The target was a bacterial peptidyl-prolyl cis-trans isomerase.

Target sequence: MRISSSLVLAGLLAAPFAAAQAAGPVTTASGLVYESLKDGTGESPKATDTVKVHYKGTFLDGKEFDSSYKRGEPTSFPLNRVIPCWTEGVQRMKPGGKAKLTCPPAIAYGAAGAGGVIPPNATLNFEVELISVGR

Starting binder, a nanobody: QVQLVETGGGLVQAGGSLRLSCATSGFTFDVILSGWYRQAPGKERELVASILGNGRIYYADSVKGRFTISRDNAKNTISLEMNSLKPDDTAVYYCNINSLFMSTNDNWGQGTQVTVSS

Folding the sequences together gives this model.
């Protein structure tokens, strides 16, 4: 009498963990709401770096006020010379990444607005694609 | 580093005219916003006029119909033609260039004094 071992083929499918690591928006102490849309790689920029980005800026109602895509080329900025929302938010990114930044007026253009384009006390949304960091 | 040099100020009688000029250089960003600002003693700096890269222009209510802003991209100059000047227009005038996100508080020249006598 011999006991034949049953062949139990347990296919352990490793569950993909991507959804558990894709965090939703984070609100920082400054009031910035940061949401990664696409992960980048490499080192994040420092505040003293120049960054090259594509971006789209919209008001809360979705109306666009500016876009580098419509100009047909990326734009470069010294990161320590931009509104505080961008100085903080873009440092969380890595090259090749995309993020959504929601900028309350206190870390954007405040009560003064900007150049007749940004009204006083506006909260702004930016979708930012970090193309490169110029160190 | 951004360099901003304002010229063309001076003393003028009420009702007179001046033309301010701003030479700009040393920027490494696309200029999306060019503007003239002014600051009277004891007051905050205020926007007088601005021009976007697409040609759209803004004027403060206090200067509408009297002031004209223009930009010459080939010469990297910004001009402010001021007509029908009033004593309340007395201030130091500053130009600025920017992208839309860049802070305007860090890139200022020496300015040019405009004094309008009554």
């Amino acid at each position: 009498m011999r006991i034949s071992s049953s062949l139990v083929l347990a296919g352990l499918l490793a569950a993909p963990f991507a959804a558990a690591q894709a965090a939703g928006p984070v609100t920082t102490a400054s009031g910035l709401v940061y949401e990664s849309l696409k992960d980048g790689t490499g080192e994040s920029p420092k505040a003293t770096d120049t960054v090259k980005v594509h971006y789209k800026g919209t008001f809360l109602d979705g109306k666009e006020f500016d876009s580098s895509y419509k100009r047909g080329e990326p734009t470069s900025f010294p990161l320590n010379r931009v509104i505080p929302c961008w100085t903080e938010g873009v440092q969380r990114m890595k090259p090749g990444g995309k993020a959504k930044l929601t900028c309350p007026p206190a870390i954007a253009y405040g009560a003064a607005g900007a150049g007749g384009v940004i009204p006083p006390n506006a909260t702004l949304n930016f979708e930012v694609e970090l193309i490169s960091v110029g160190r | 580093q951004v360099q901003l040099v304002e010229t063309g100020g001076g003393l003028v009688q009420a009702g007179g005219s001046l033309r301010l000029s701003c030479a700009t250089s040393g920027f490494t960003f696309d200029v999306i916003l060019s503007g003239w600002y002014r600051q009277a003693p004891g007051k905050e700096r205020e926007l007088v006029a601005s021009i976007l890269g697409n040609g759209r222009i803004y004027y403060a209510d206090s200067v509408k119909g009297r002031f004209t802003i223009s930009r010459d991209n080939a010469k990297n100059t910004i001009s402010l033609e001021m007509n029908s000047l009033k004593p309340d227009d007395t201030a130091v005038y500053y130009c600025n260039i920017n992208s839309l996100f860049m802070s305007t508080n860090d890139n200022w020249g020496q300015g040019t004094q405009v004094t309008v006598s009554s």

Every structure and every effect on binding described here came from a prediction model, and none was measured.

## Step 1: L52D and Y58N

We began with two edits in the binder's CDR2, L52D and Y58N (numbering sequentially along each chain), which together were predicted to weaken binding. L52 had rested against the target's V117, and Y58 against the neighbouring G116. The variant could not be placed reliably, so we had no new contacts to inspect. Plausibly, small polar side chains made poor covers for this nonpolar loop. The starting sequence remained our working design.

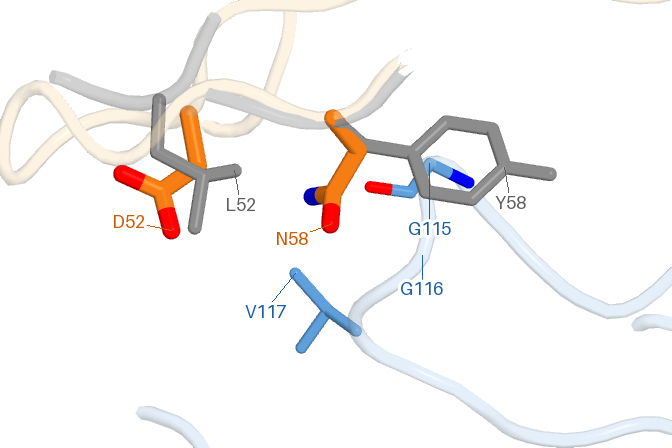
L52D and Y58N near target G115, G116 and V117, with the variant laid onto the earlier pose, old side chains in gray, new ones in orange and target residues in blue. These views use one predicted model apiece and draw its polar contacts as dashes; the discussion ignores those that don't recur across predictions.

## Step 2: G53R

G53R, also in CDR2, was predicted to strengthen binding. The glycine had made no steady contact, whereas the arginine lay against the target's helical residue R71. That may surprise you, since it brought like charges together, and the binder's L33 also lost its contact with target G115. But arginines can stack against each other, and the added surface may have outweighed the repulsion. G53R entered the working design.

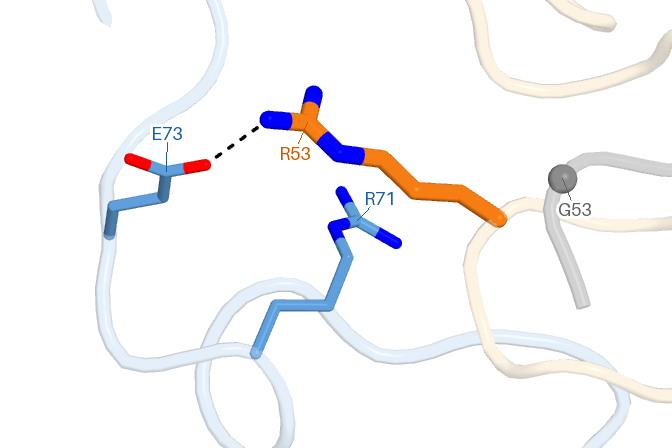
G53R with target residues R71 and E73.

## Step 3: S50D and S99A

Pairing S50D in CDR2 with S99A in CDR3 was predicted to weaken binding sharply. The binder's S50 had hydrogen-bonded to the backbone of target G115, and S99 had touched target F77. No dependable pose emerged afterwards. Aspartate cannot normally donate a hydrogen bond as serine does, which offered one explanation, though the alanine could have contributed too. We kept neither edit.

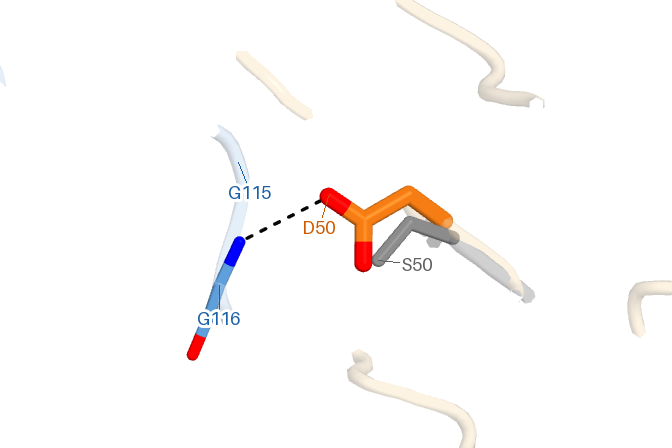
S50D beside target G115 and G116.

## Step 4: S99R and F101Y

Next came S99R and F101Y in CDR3, a combination predicted to weaken binding. The binder's S99 had sat against target F77, while F101 had nestled among the target's Y55, F77 and F126, its backbone hydrogen-bonded to that of I83. The model could not settle on a placement for the variant. Both edits added bulk and polarity near an aromatic pocket, so either might have been responsible. The working design stayed as it was.

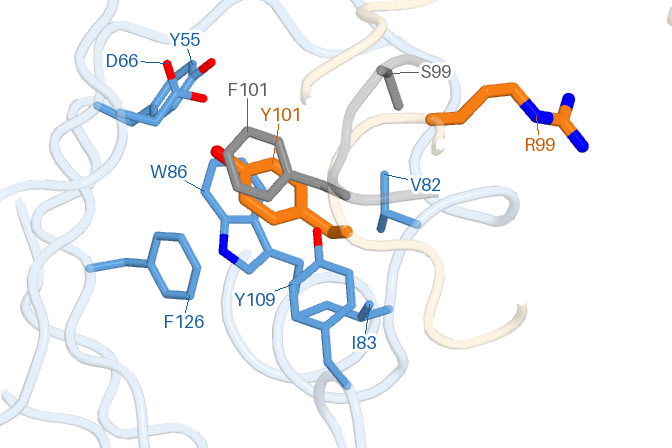
F101Y and S99R, with target residues including Y55, I83, W86 and F126.

## Step 5: F101Y and T104D

F101Y, this time with T104D, was predicted to strengthen binding greatly. The tyrosine kept the contacts with target Y55 and F77 and the backbone bond to I83, and it met W86 in place of F126. The binder's T104 had lacked a steady partner, and D104 now just grazed target R81. Nearby, the binder's S103 gained a hydrogen bond to the backbone of R81, while S99 came away from target F77.

An acid near that arginine made electrostatic sense, and the tyrosine may have seated the loop differently, but we could not divide the credit. Both edits were carried forward.

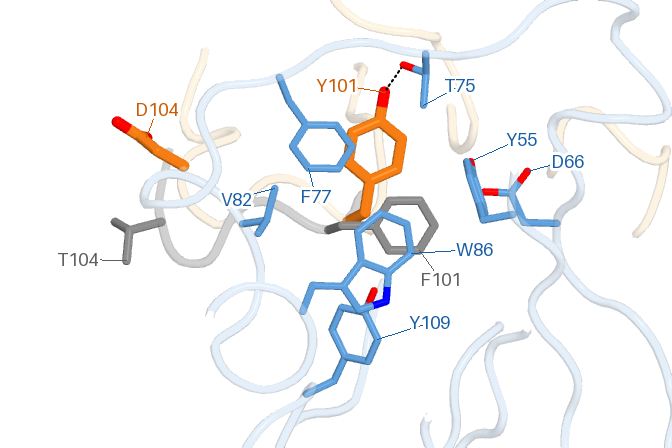
F101Y and T104D, with target residues including Y55, F77 and W86.

## Step 6: L33N and N54S

L33N in CDR1 and N54S in CDR2 were predicted to weaken binding severely. In the working design, L33 leaned on target V117, and N54 hydrogen-bonded to the backbone of target E64. With no trustworthy structure for the variant, we could only infer that making the leucine polar, shortening the asparagine, or both had undermined the hold on these target loops. The pair was dropped.

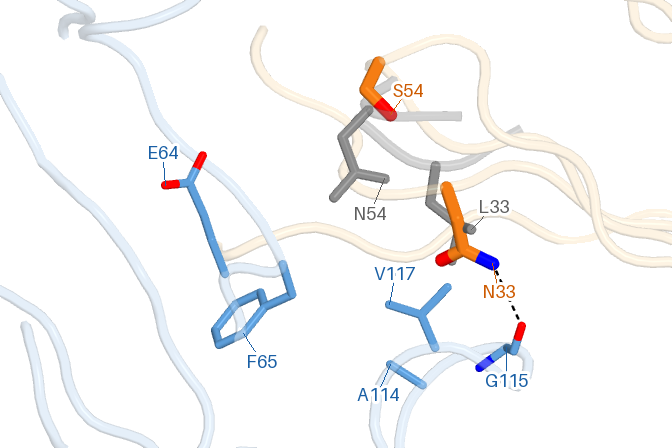
L33N and N54S among target E64, F65, A114, G115 and V117.

## Step 7: D30N and Y101F

D30N in CDR1, together with the reversal Y101F, was predicted to weaken binding by a wide margin. The binder's D30 had formed a salt bridge with target R71 and a hydrogen bond with T75; the neutral asparagine merely touched T75. The binder's S103 also lost its added bond to target R81.

Notice that the phenylalanine actually reached more of the target's pocket, adding nonpolar contact with V82, I83 and F126. The lost polar bonds may have mattered more, although neither edit was tested alone. We retained D30 and Y101.

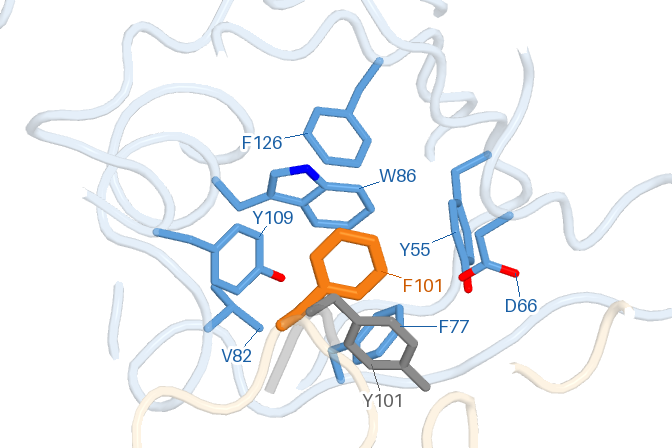
Y101F amid target residues including Y55, F77, V82, W86 and F126.

## Step 8: S103R

The single CDR3 edit S103R was predicted to leave binding essentially unchanged. Arginine preserved the backbone-to-backbone bond with target R81. It gave up the serine's other bond there, but hydrogen-bonded to the backbones of target N80 and V82 and lay along V82 and I83. Perhaps the cost of ordering a long, flexible side chain cancelled those gains. Serine stayed in the working design.

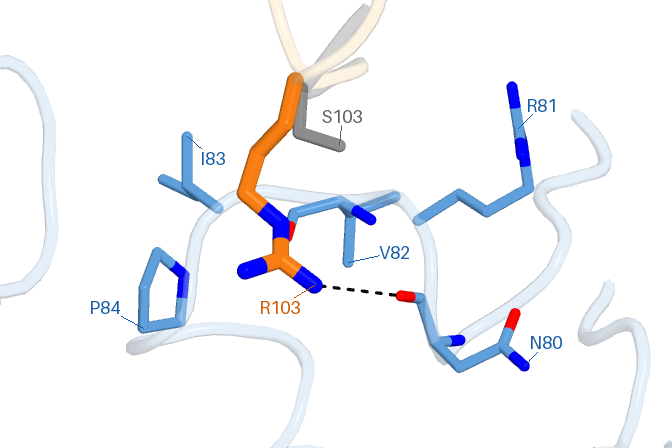
S103R alongside the target stretch from N80 to P84.

## Step 9: R53I and Y101G

Together, R53I and Y101G were predicted to weaken binding markedly. The isoleucine still contacted target R71. Glycine, however, gave up the ring's contacts with target Y55, F77 and W86 and the backbone bond to I83, only skimming R81, V82, I83 and Y109. Elsewhere, the binder's S99 regained target F77, and D30 lost its bond to target T75. An emptied pocket seemed the likeliest cause, without clearing R53I, and both edits were discarded.

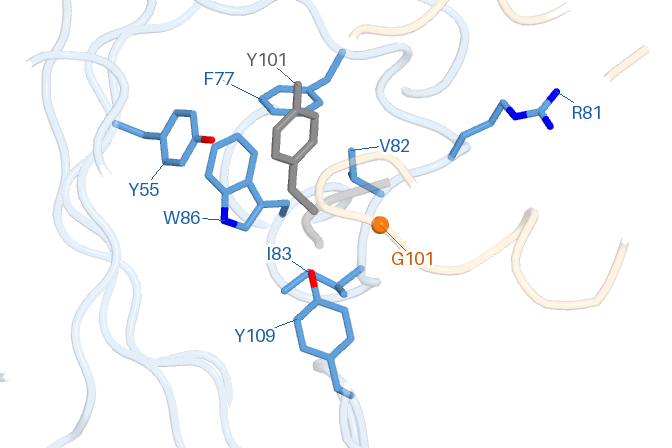
Y101G with target residues including Y55, F77, I83 and W86.

## Step 10: Y101D

On its own, Y101D was predicted to weaken binding greatly. The aspartate abandoned the aromatic pocket for a salt bridge with target R81, and the binder shifted, bringing its F29 against target S76, F77 and P78. Hydrogen bonds disappeared between binder D30 and target T75, binder L100 and target Y109, and binder S103 and target R81. Burying a charge among aromatic rings is costly, and the new salt bridge apparently could not make up for leaving the pocket. We kept the tyrosine.

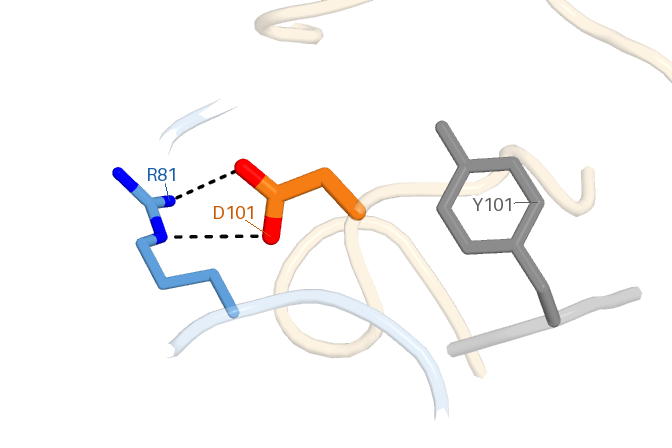
Y101D and target R81, with the old binder laid onto the new pose.

## Step 11: D30E and L100V

Two conservative edits, D30E and L100V, were predicted to weaken binding substantially. Glutamate kept the charge at binder position 30, yet lost the salt bridge to target R71 and touched T75 without hydrogen-bonding to it. Valine held on to target Y109, including the bond from its own backbone, but no longer reached F65. The binder's S103 again lost its added bond to target R81. Side-chain length evidently mattered at one or both sites, and neither edit was adopted.

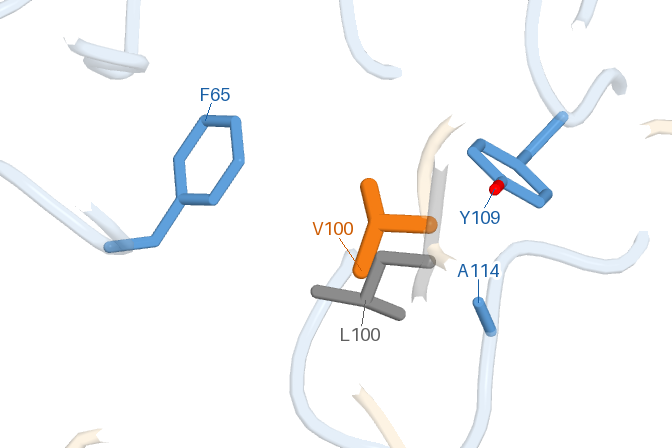
L100V with target F65, Y109 and A114.

## Step 12: R56Y and Y101L

R56Y in CDR2 and Y101L in CDR3 were predicted to strengthen binding. The binder's R56 had only brushed target F59 and V117, whereas the tyrosine settled against K63, and a ring can lie comfortably along a lysine's hydrocarbon stem. The leucine kept the contacts with target Y55, F77 and W86 and the backbone bond to I83, and it also pressed against I83 and F126. Meanwhile, the binder's D104 formed a salt bridge with target R81.

So the pocket did not appear to need an aromatic occupant, although the gain could have come from either edit. Both joined the working design.

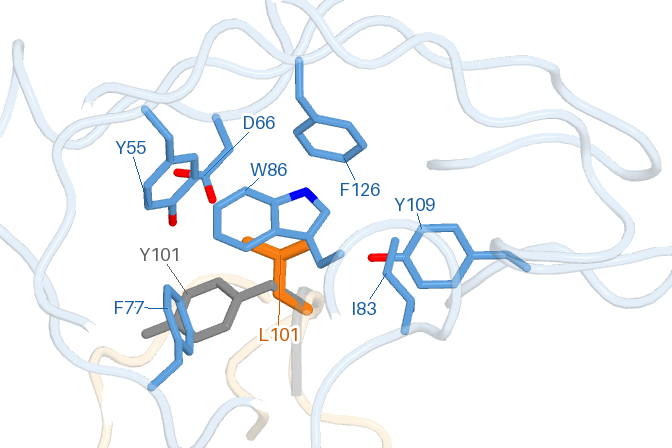
Y101L surrounded by target residues including Y55, F77, I83, W86 and F126.

## Step 13: Y56L and L100W

The combination of Y56L and L100W was predicted to weaken binding sharply. Leucine at binder position 56 lost target K63 and made only glancing contact with F65. The tryptophan retained L100's interactions with target F65 and Y109 and reached I118 as well, while binder L33 regained target G115. But the binder's D30 lost its bonds to target R71 and T75, and its I32 parted from target D66. The larger ring may have levered CDR1 out of position. We set both edits aside.

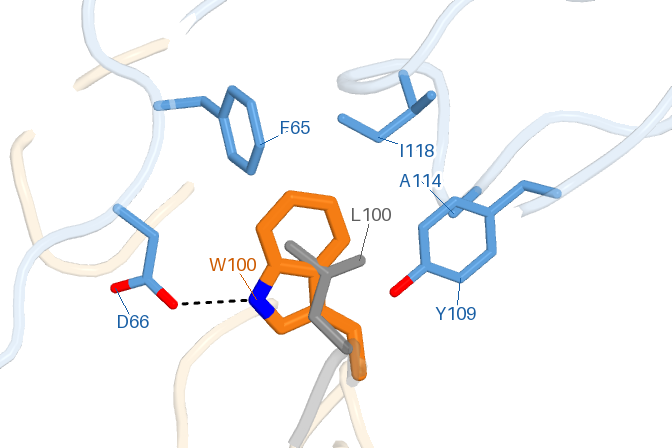
L100W with target F65, D66, Y109, A114 and I118.

## Step 14: R53G and N54S

R53G with N54S was predicted to weaken binding considerably. The binder's R53 had lain against target R71, and N54 had hydrogen-bonded to the backbones of target E64 and F65; neither replacement found a steady partner. The binder's I32 now touched R71, but D30 lost its salt bridge and sat against target T75, close to the like-charged E73. This suggested that the CDR2 pair also helped to position CDR1. The working design was unchanged.

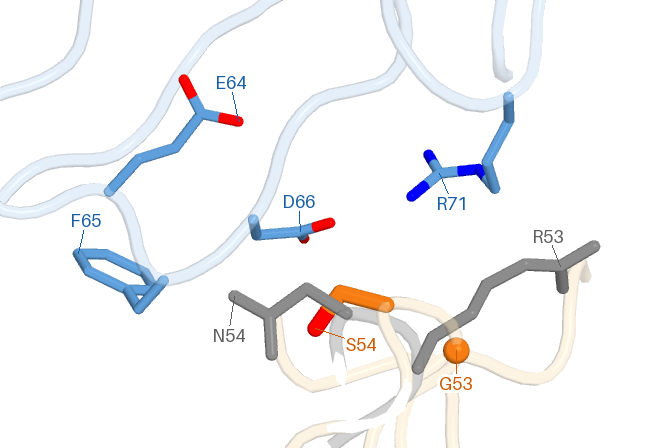
N54S and R53G near target E64, F65, D66 and R71.

## Step 15: S99R

Tried alone, S99R was predicted to weaken binding greatly. The serine had made only faint contact with target F77, and the arginine put its positive charge near target R81. The binder's D30 also approached the negative E73 of the target. New contacts, from binder L33 to target G115 and from the L101 backbone to target Y109, did not compensate. Unlike R53, this arginine met a like charge without any packing to offset it, which may explain the difference. We left it out.

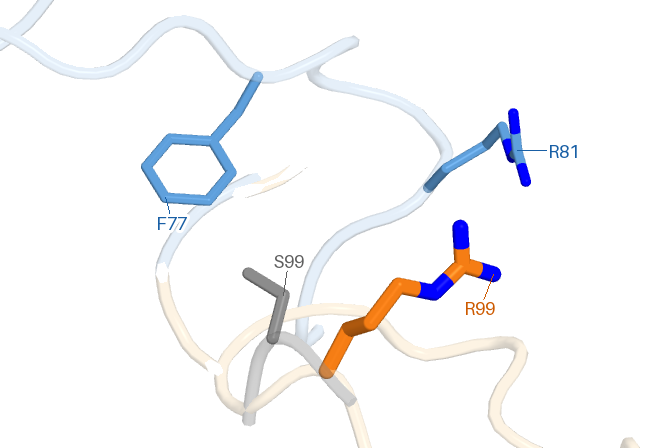
S99R with target F77 and R81.

## Step 16: L33G and D104N

L33G and D104N were jointly predicted to weaken binding severely. Glycine removed the side chain that had covered target V117, and asparagine removed the charge that had paired with target R81. The variant's position on the target was too uncertain to interpret, so either loss, or both, could have been the cause. Neither edit went forward.

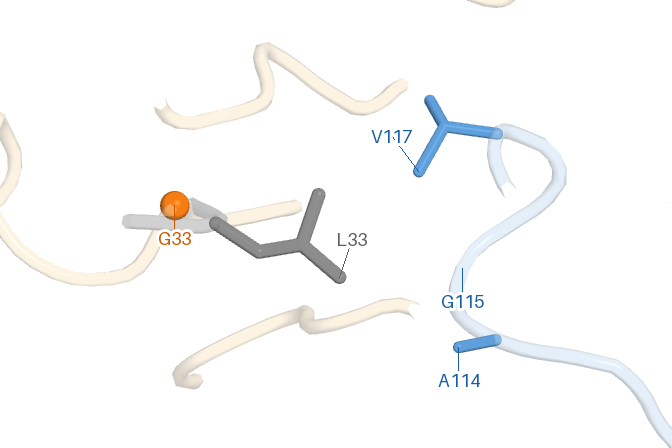
L33G near target A114, G115 and V117, with the variant laid onto the earlier pose.

## Step 17: L33W and L52D

Combining L33W with L52D was predicted to weaken binding by a large amount. Both binder leucines had contacted target V117, with L52 also touching F65, and the model found no convincing arrangement without them. Tryptophan may have been too bulky, while aspartate, as in the first step, would have put a charge against a nonpolar patch. Both leucines stayed.

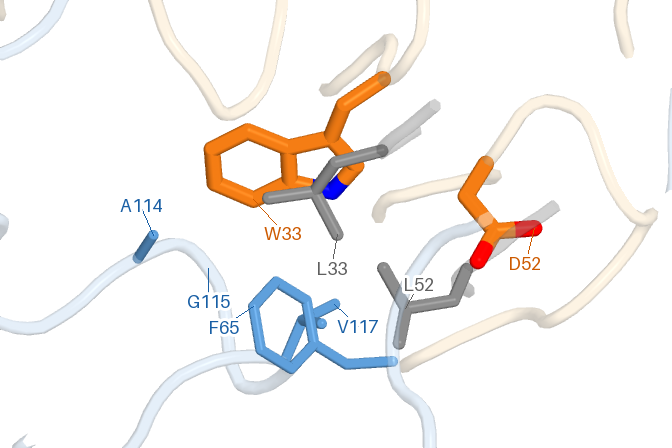
L33W and L52D with target F65, A114, G115 and V117.

## Step 18: N54Y and S103W

N54Y and S103W were predicted to weaken binding. The tyrosine traded bonds to the backbones of target E64 and F65 for hydrogen bonds to R71 and the S67 backbone, plus contact with K70. The tryptophan left target R81 and V82 for Y109 and A114. Both large rings found partners, then, but apparently not enough to replace the original bonds to the target's backbone. We did not keep them.

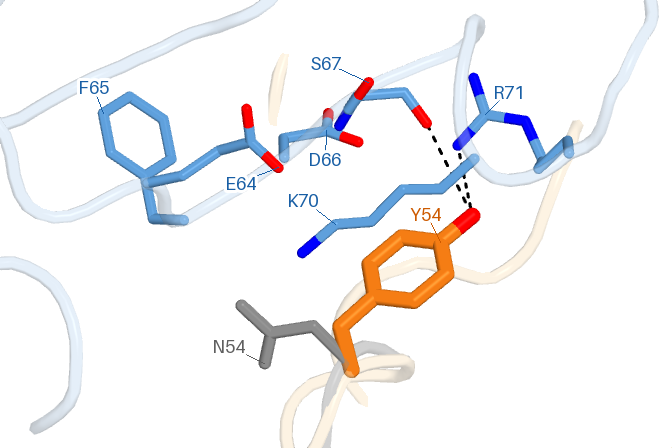
N54Y with target residues including E64, F65, S67, K70 and R71.

## The resulting design

The best design overall was the working design from step 12, carrying G53R, R56Y, F101L and T104D. Together these edits were predicted to strengthen binding greatly over the start.

Final sequence: QVQLVETGGGLVQAGGSLRLSCATSGFTFDVILSGWYRQAPGKERELVASILRNGYIYYADSVKGRFTISRDNAKNTISLEMNSLKPDDTAVYYCNINSLLMSDNDNWGQGTQVTVSS

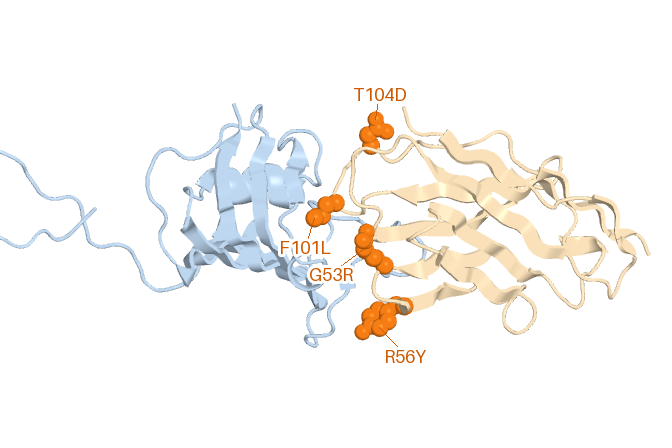
The whole final complex, with the target in pale blue, the binder in pale orange and side chains that differ from the start as orange spheres.

So what did this target want? At the centre, the predictions favored a sizeable hydrophobic side chain at binder position 101, filling the target pocket of Y55, F77, I83, W86 and F126. Leucine, tyrosine and phenylalanine all occupied it, while glycine and aspartate did not. Around it, they favored the binder's L100 against target F65 and Y109, serine or arginine at 103 to bond with the backbone of target R81, and an acid at 104 to meet that arginine's charge.

Outside CDR3, the favored binder had a short acid at 30 and an arginine at 53 engaging target R71, an asparagine at 54 bonding to the target's backbone, and a tyrosine at 56 against target K63. Its leucines at 33 and 52, with S50 and Y58, held the target loop from G115 to V117. Most of these preferences came from paired edits, so they were less certain than the benefit of R53.

The predictions argued most directly against an acid at binder position 101 and an arginine at 99. More tentatively, they argued against polar replacements for the leucines, changes in length at 30 or 100, and bulky rings that gained contacts at the expense of existing hydrogen bonds.